The starting design was a 119-residue nanobody (VHH) that sat against a largely helical site on a bacterial TIGR03643 family protein.

Target sequence: MKSNQLNFEDIERIIEMAWEDDIPFDAIEAQYGLKEQQVIELMRSRLKPSSFKMWRKRVSGRKTKHEKKNQT

Starting design: EVQLVESGGGVVQPGGSLRLSCAASGSIPNIVTTAWYRQAPGKQRELVALITGGGITASADSVKGRFTISRVNAKDTVYLQMNSLRPEDTALYYCYMKSEVYDRDREYWGQGTLVTVSS

Here is the predicted structure of the unmutated complex.
């Protein structure tokens, strides 16, 4: 689904998906049209600074967040 | 200290349009959120629309399709275009900005601009 403007339920769902270890950024892009950098910026805008730092560390250590059409 | 200044409020008939503007009096580093809130008499303040530092926008379902938040490339001004106004949109509208410097949020609020939708 693509719209000109997200509602706040969409924002909450995107944040939830971003926290999930098993949901890659490609899945968020497929559903909401947001690329990884846009999701990072959304997380920065909505999370407290300490939570954002924790999320960034968690994501950077997880291969599943960056698995796209990975054949391995 | 930096102040947010809203403008564009006024009295309008139902179905009408208004464009609210918000500008900061100085530089605010690392703006991560810009938003419009509103508060009607006797009600809690509610988030109406936001735009992130990267340009992602969102709005409340009650105004979706009628209100559009935007930002000019010069970064000094944020707008709320309000179309198809209804009496229930009557409220004091506040501009809000949040910046993040190091590990701290800084929040900025405007004084508010009154929007009255009345026949």
């Amino acid at each position: 689904m693509k719209s000109n403007q997200l509602n706040f339920e969409d924002i909450e769902r995107i944040i939830e998906m971003a926290w999930e270890d098993d949901i890659p950024f490609d899945a968020i892009e497929a559903q909401y049209g947001l690329k990884e950098q846009q999701v990072i910026e959304l997380m920065r805008s909505r999370l407290k600074p300490s939570s954002f730092k924790m999320w960034r560390k968690r994501v950077s250590g997880r291969k599943t967040k960056h698995e796209k059409k990975n054949q391995t | 200290e930096v102040q947010l200044v809203e403008s564009g409020g006024g009295v309008v008939q139902p179905g009408g349009s208004l464009r609210l503007s918000c500008a900061a009096s100085g530089s605010i580093p690392n703006i991560v959120t810009t938003a419009w809130y509103r508060q009607a008499p006797g009600k809690q303040r509610e988030l109406v629309a936001l735009i992130t530092g990267g340009g992602i926008t969102a709005s409340a379902d009650s105004v979706k399709g009628r209100f559009t938040i935007s930002r000019v490339n010069a970064k000094d001004t944020v707008y709320l275009q309000m179309n198809s106004l209804r009496p229930e949109d009557t409220a004091l509208y506040y501009c809000y900005m949040k910046s993040e410097v190091y590990d701290r949020d800084r929040e900025y609020w405007g004084q508010g601009t009154l929007v009255t939708v009345s026949s």

All structures and binding outcomes here were computed, and none was measured. Numbering is sequential along each chain, with no antibody scheme.

CDR2 and the nearby framework covered a hydrophobic patch formed by target L6, F8 and I11. CDR1 met the helix carrying target R44, S45 and R46, while CDR3 lay over target P49 and formed salt bridges with R44 and K53. Each design below was made from, and compared with, the best so far, called the template.

## Design 1: A58I

A58I, in CDR2, sharply reduced predicted binding. The alanine had nestled against target L6, F8 and I11, and with isoleucine the binder could not be placed reliably. A hydrophobic patch suits either residue chemically, so the likely problem was lack of room.

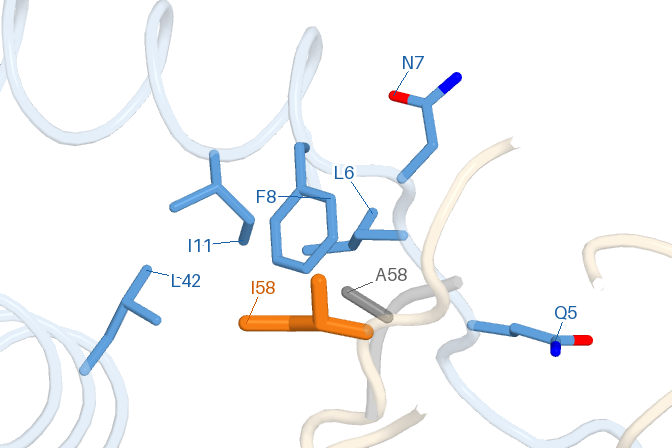
A58I near target L6, F8 and I11, with the old side chain gray, the new one orange and target residues blue. These views use one predicted model apiece and draw its polar contacts as dashes; a bond that most other predictions lack is treated as absent in the text.

## Design 2: A58H

A58H, at the same position, came out far behind in the prediction. No dependable binding mode emerged. Histidine is bulkier and more polar than alanine, and its size, like that of isoleucine, probably spoiled the close fit against the patch.

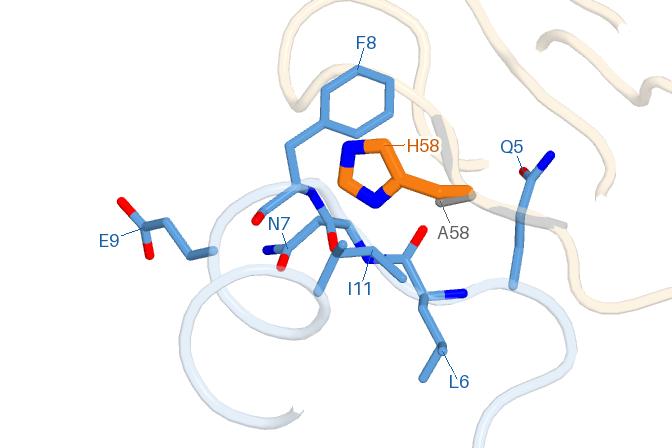
A58H laid onto the template's pose, beside target L6, F8 and I11.

## Design 3: S59R

With S59R in CDR2, predicted affinity rose, and this design became the template. Arginine kept the serine's backbone-to-backbone hydrogen bond with target L6, added a side-chain bond to that backbone and rested against target Q5. These gains apparently outweighed the loss of binder K64's bond to the Q5 backbone.

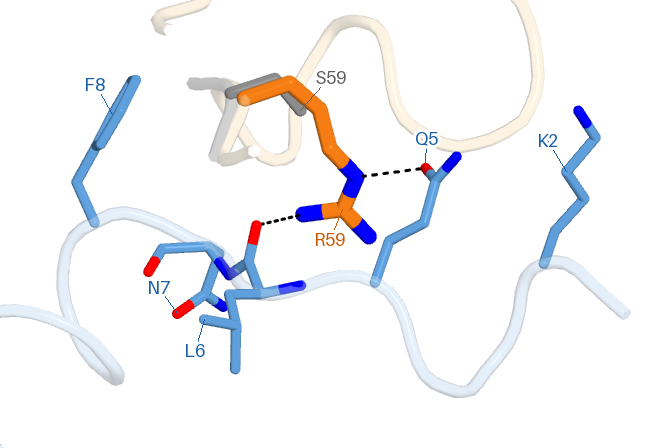
S59R with target Q5, L6 and N7.

## Design 4: E100D

The CDR3 mutation E100D left predicted binding essentially unchanged and was not kept. Aspartate, though shorter, preserved the salt bridge to target R44 and the contact with P49.

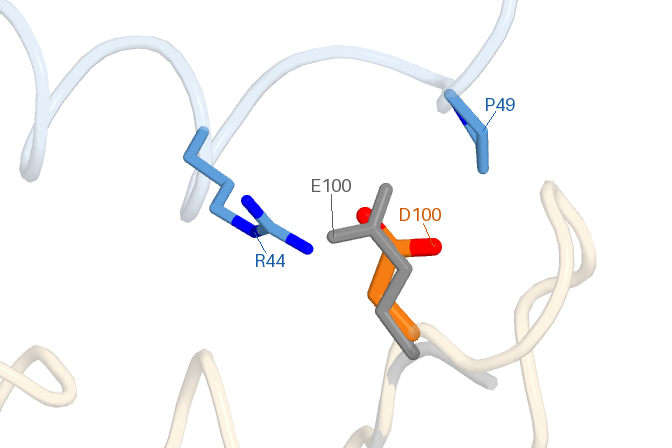
E100D with target R44 and P49.

## Design 5: T52E

T52E, in CDR2, came out about level in the prediction and was set aside. Threonine had touched target E41 and S45; glutamate lay against L42 and R46, hydrogen-bonded to S45 and formed a salt bridge with R46. Binder G53 and G54 gained backbone bonds to the target, but binder V32 and T33 lost bonds to target S45. Gains in CDR2 may have been cancelled by losses in CDR1.

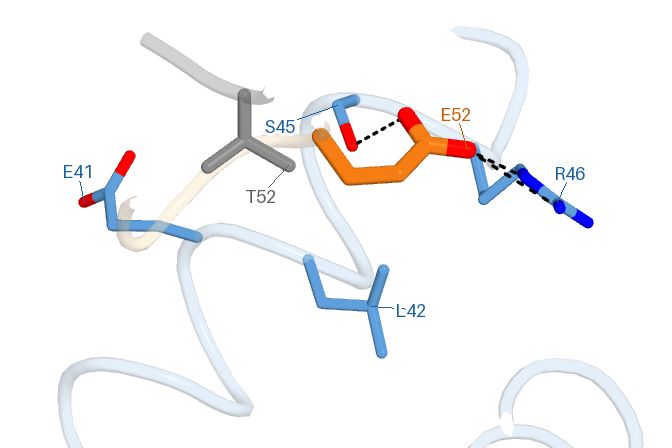
T52E with target E41, L42, S45 and R46.

## Design 6: R104T

Predicted affinity held steady with R104T in CDR3, and the template stayed. Both side chains only grazed target P49, so there was little to lose.

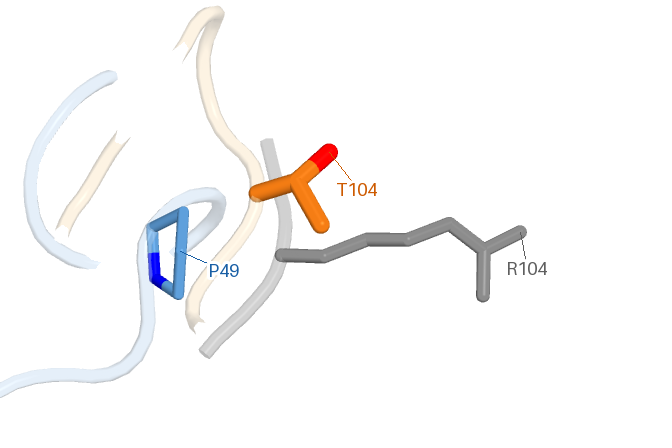
R104T beside target P49.

## Design 7: T33P

The CDR1 mutation T33P greatly underperformed in silico. Threonine had hydrogen-bonded to both the backbone and side chain of target S45, and the proline design gave no trustworthy complex. Proline cannot donate hydrogen bonds and restricts the backbone, either of which could explain this.

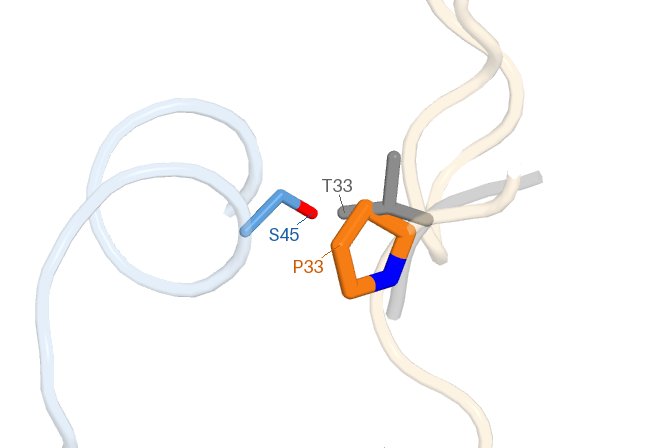
T33P beside target S45.

## Design 8: I56R and D105R

Together, I56R in CDR2 and D105R in CDR3 made predicted binding far weaker. I56 had contacted target Q38, and D105 target P49, but the mutant found no convincing position. Long, positive side chains may suit this arginine- and lysine-rich site poorly at these spots, though neither mutation can be blamed alone.

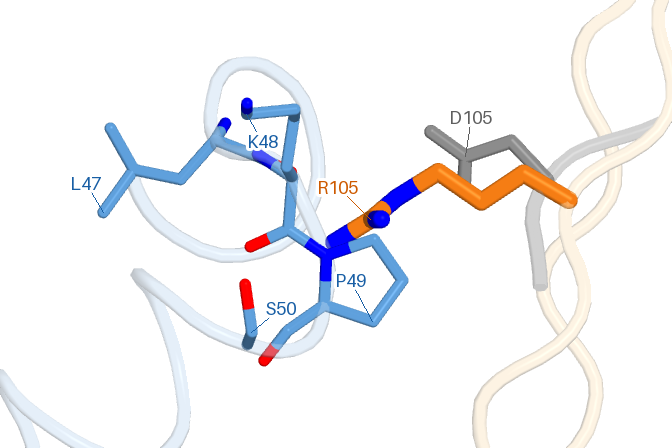
D105R laid onto the template's pose, near target K48, P49 and S50.

## Design 9: K98S

Predicted affinity fell with K98S in CDR3. Lysine had hydrogen-bonded to the backbone of target S45, whereas serine, probably too short, made no lasting contact. Binder V32 and T33 also lost bonds to S45, suggesting that the lysine helped hold CDR1 against the helix.

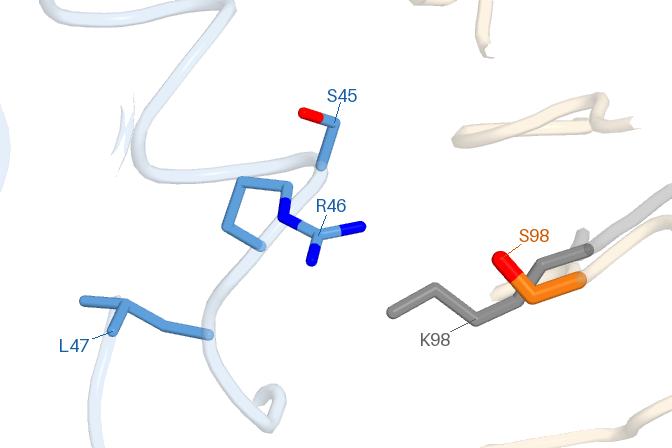
K98S with target S45, R46 and L47.

## Design 10: A58I

A58I, now on the template carrying R59, came out far behind in the prediction. Alanine's fit against target L6, F8 and I11 again gave way to an uncertain placement. The change next door had evidently not made isoleucine acceptable.

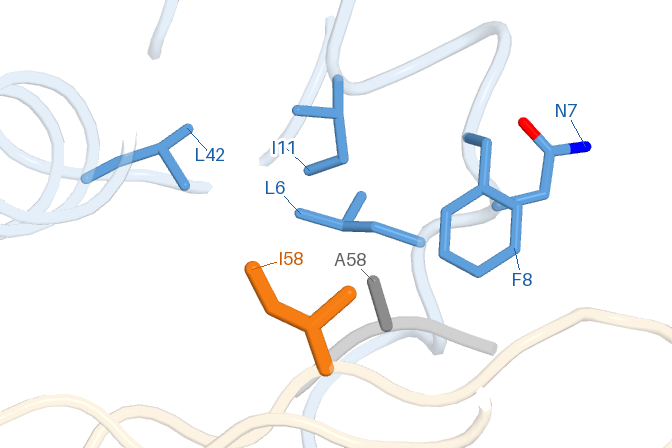
A58I with target L6, F8, I11 and L42.

## Design 11: I56V

I56V, in CDR2, outperformed the template in silico and was carried forward. In the template, isoleucine had leaned on target Q38; valine met both Q38 and L34, and binder R59 gained a bond to the backbone of target N4. The smaller side chain may have let the loop settle more closely.

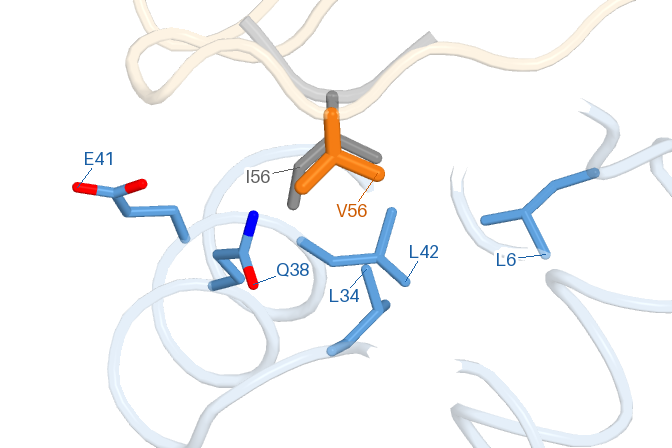
I56V with target L34, Q38 and L42.

## Design 12: T33E and R59V

Combining T33E in CDR1 with R59V in CDR2 improved predicted binding, and both entered the template. Glutamate gave up threonine's bond to the target S45 backbone but still bonded to its side chain, and it reached target R46 to pack and form a salt bridge.

Valine lost arginine's side-chain bonds to target N4 and L6, yet kept the backbone pairing with L6 and the contact with Q5. The backbones of binder framework residues G65 and F67 also gained bonds to Q5. This comparison alone could not divide the credit between the mutations.

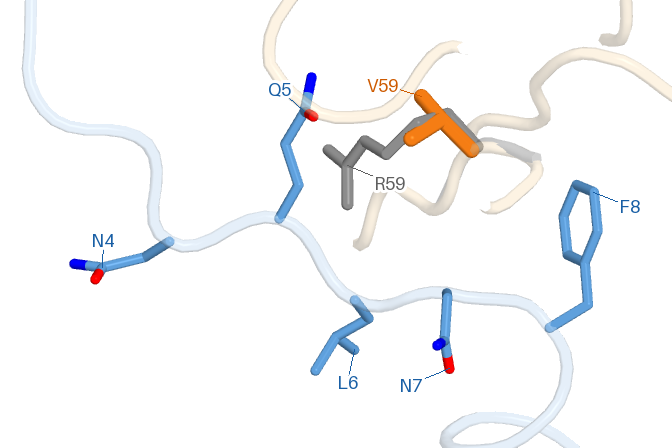
R59V with target N4, Q5 and L6.

## Design 13: E100Q

E100Q, in CDR3, made no real difference to predicted binding and was not adopted. Glutamine stayed against target P49 but lost the salt bridge to R44. That bridge seemed to contribute little, as often happens when water competes for surface charges.

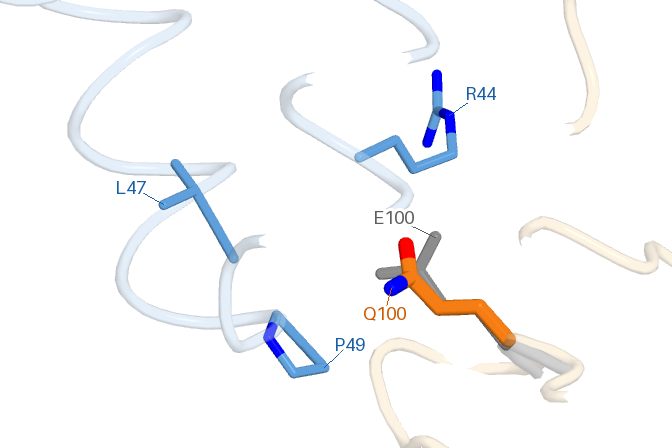
E100Q with target R44, L47 and P49.

## Design 14: R104K

The CDR3 mutation R104K roughly matched the template in silico and was dropped. Lysine, like arginine and threonine before it, merely brushed target P49, as expected at the edge of an interface.

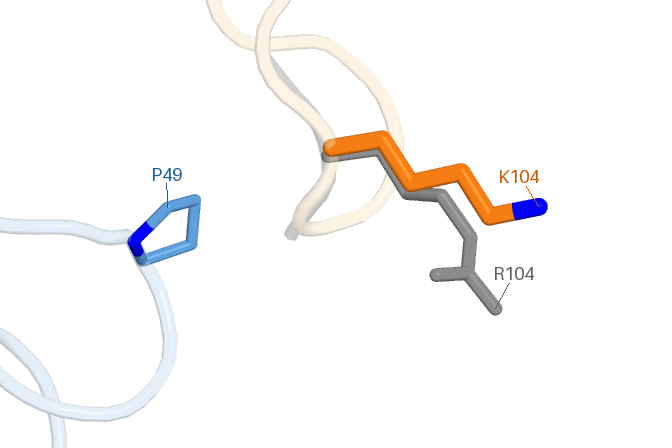
R104K beside target P49.

## Design 15: E33N

With E33N in CDR1, predicted binding was weaker. Asparagine still touched target S45 but lost the hydrogen bond to it, along with the packing and salt bridge at R46. A new backbone bond from binder G54 to target E41 apparently could not compensate for the shorter, neutral side chain.

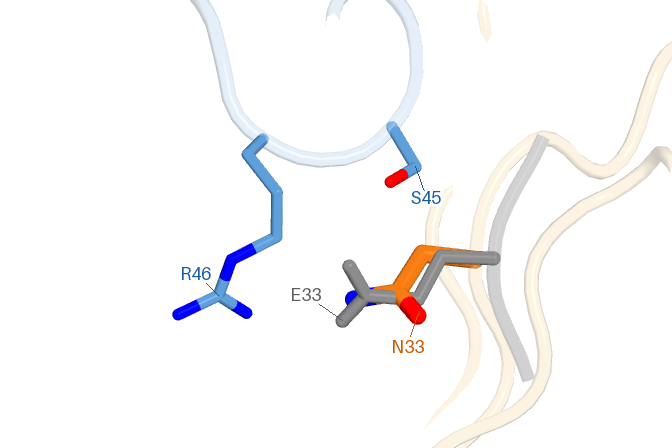
E33N with target S45 and R46.

## Design 16: V59W

V59W, in CDR2, underperformed in silico. The backbone pairing with target L6 survived, but the packing against target Q5 disappeared, as did the bonds from binder G65 and F67 to Q5. Binder D61 was no longer near the like-charged target E9, but the disruption around Q5 probably mattered more.

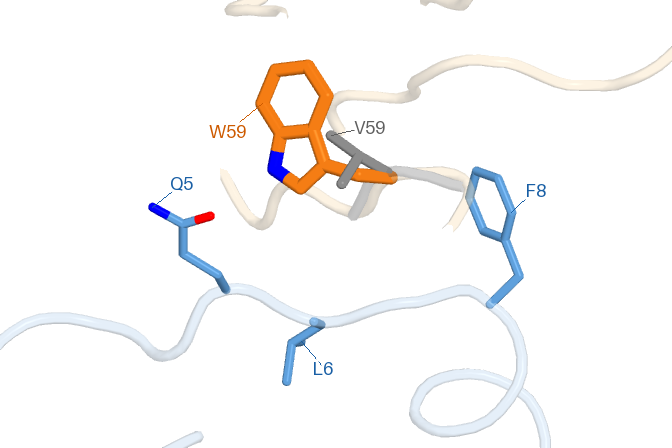
V59W with target Q5, L6 and F8.

## Design 17: K98E and D103Q

The CDR3 pair K98E and D103Q lowered predicted affinity steeply. Glutamate could not replace lysine as a hydrogen-bond donor to the target S45 backbone, and glutamine lost aspartate's salt bridge and close contact with target K53. Binder L50 also came away from target R46. The result agreed with K98S, but each mutation's share remained unknown.

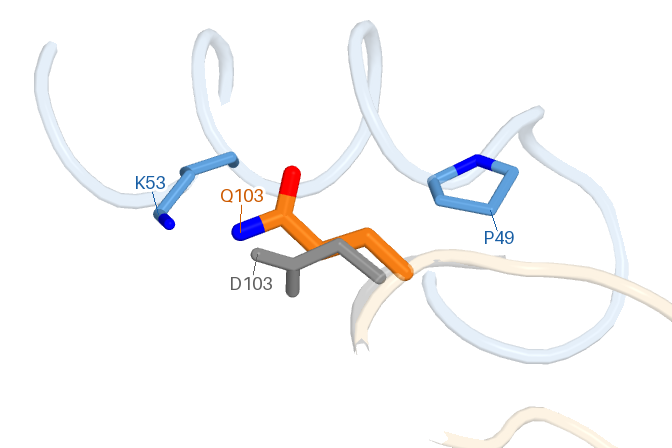
D103Q with target P49 and K53.

## Design 18: E33T

E33T, which restored the original CDR1 residue, came out behind in the prediction. Threonine regained its bond to the target S45 backbone, and binder V32 and G54 gained backbone bonds to target S45 and E41, but the R46 contacts were gone. This reversal isolated glutamate's benefit and, with E33N, pointed to target R46 as the likely reason.

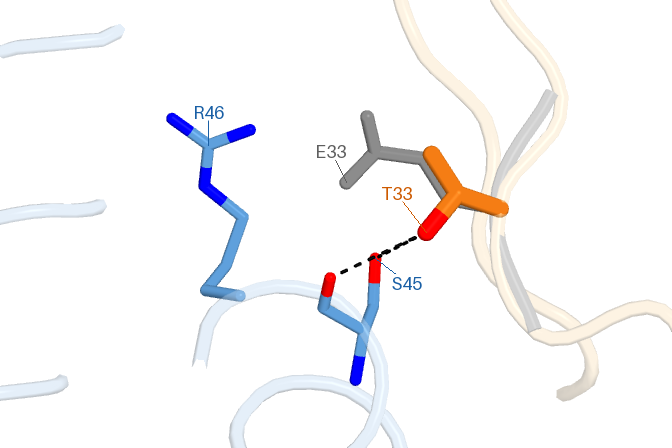
E33T with target S45 and R46.

## What the predictions favor

Design 12 was the best overall, carrying T33E, I56V and S59V relative to the start. Its predicted binding was far stronger than the starting design's, and its interface was modelled with moderate confidence.

Final design: EVQLVESGGGVVQPGGSLRLSCAASGSIPNIVETAWYRQAPGKQRELVALITGGGVTAVADSVKGRFTISRVNAKDTVYLQMNSLRPEDTALYYCYMKSEVYDRDREYWGQGTLVTVSS

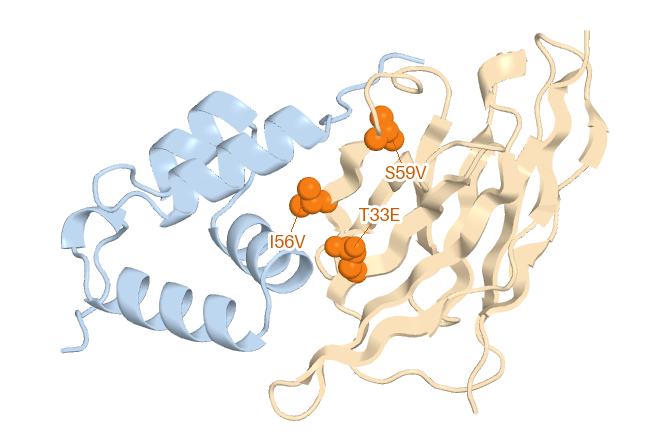
The final complex, with the target pale blue, the binder pale orange and side chains that differ from the start as orange spheres.

At the target's hydrophobic patch, the predictions favor a close fit: a small alanine at binder position 58, with binder L47, L50 and A60 around target F8. They prefer valine at binder 56, against target L34 and Q38. Binder 59 pairs with the target L6 backbone and does best with a side chain that also rests on Q5, as valine and arginine did.

Along the target's basic face, they favor glutamate at binder 33 to reach target R46, and lysine at binder 98 to donate a hydrogen bond to the target S45 backbone. Binder D103 opposite target K53 seems worth keeping, though it was never changed alone. Binder positions 100 and 104 tolerated the substitutions tried.

In the binder, the predictions argue against bulk at 58, tryptophan at 59, proline or a short neutral residue at 33, loss of the lysine at 98, and arginines placed together at 56 and 105.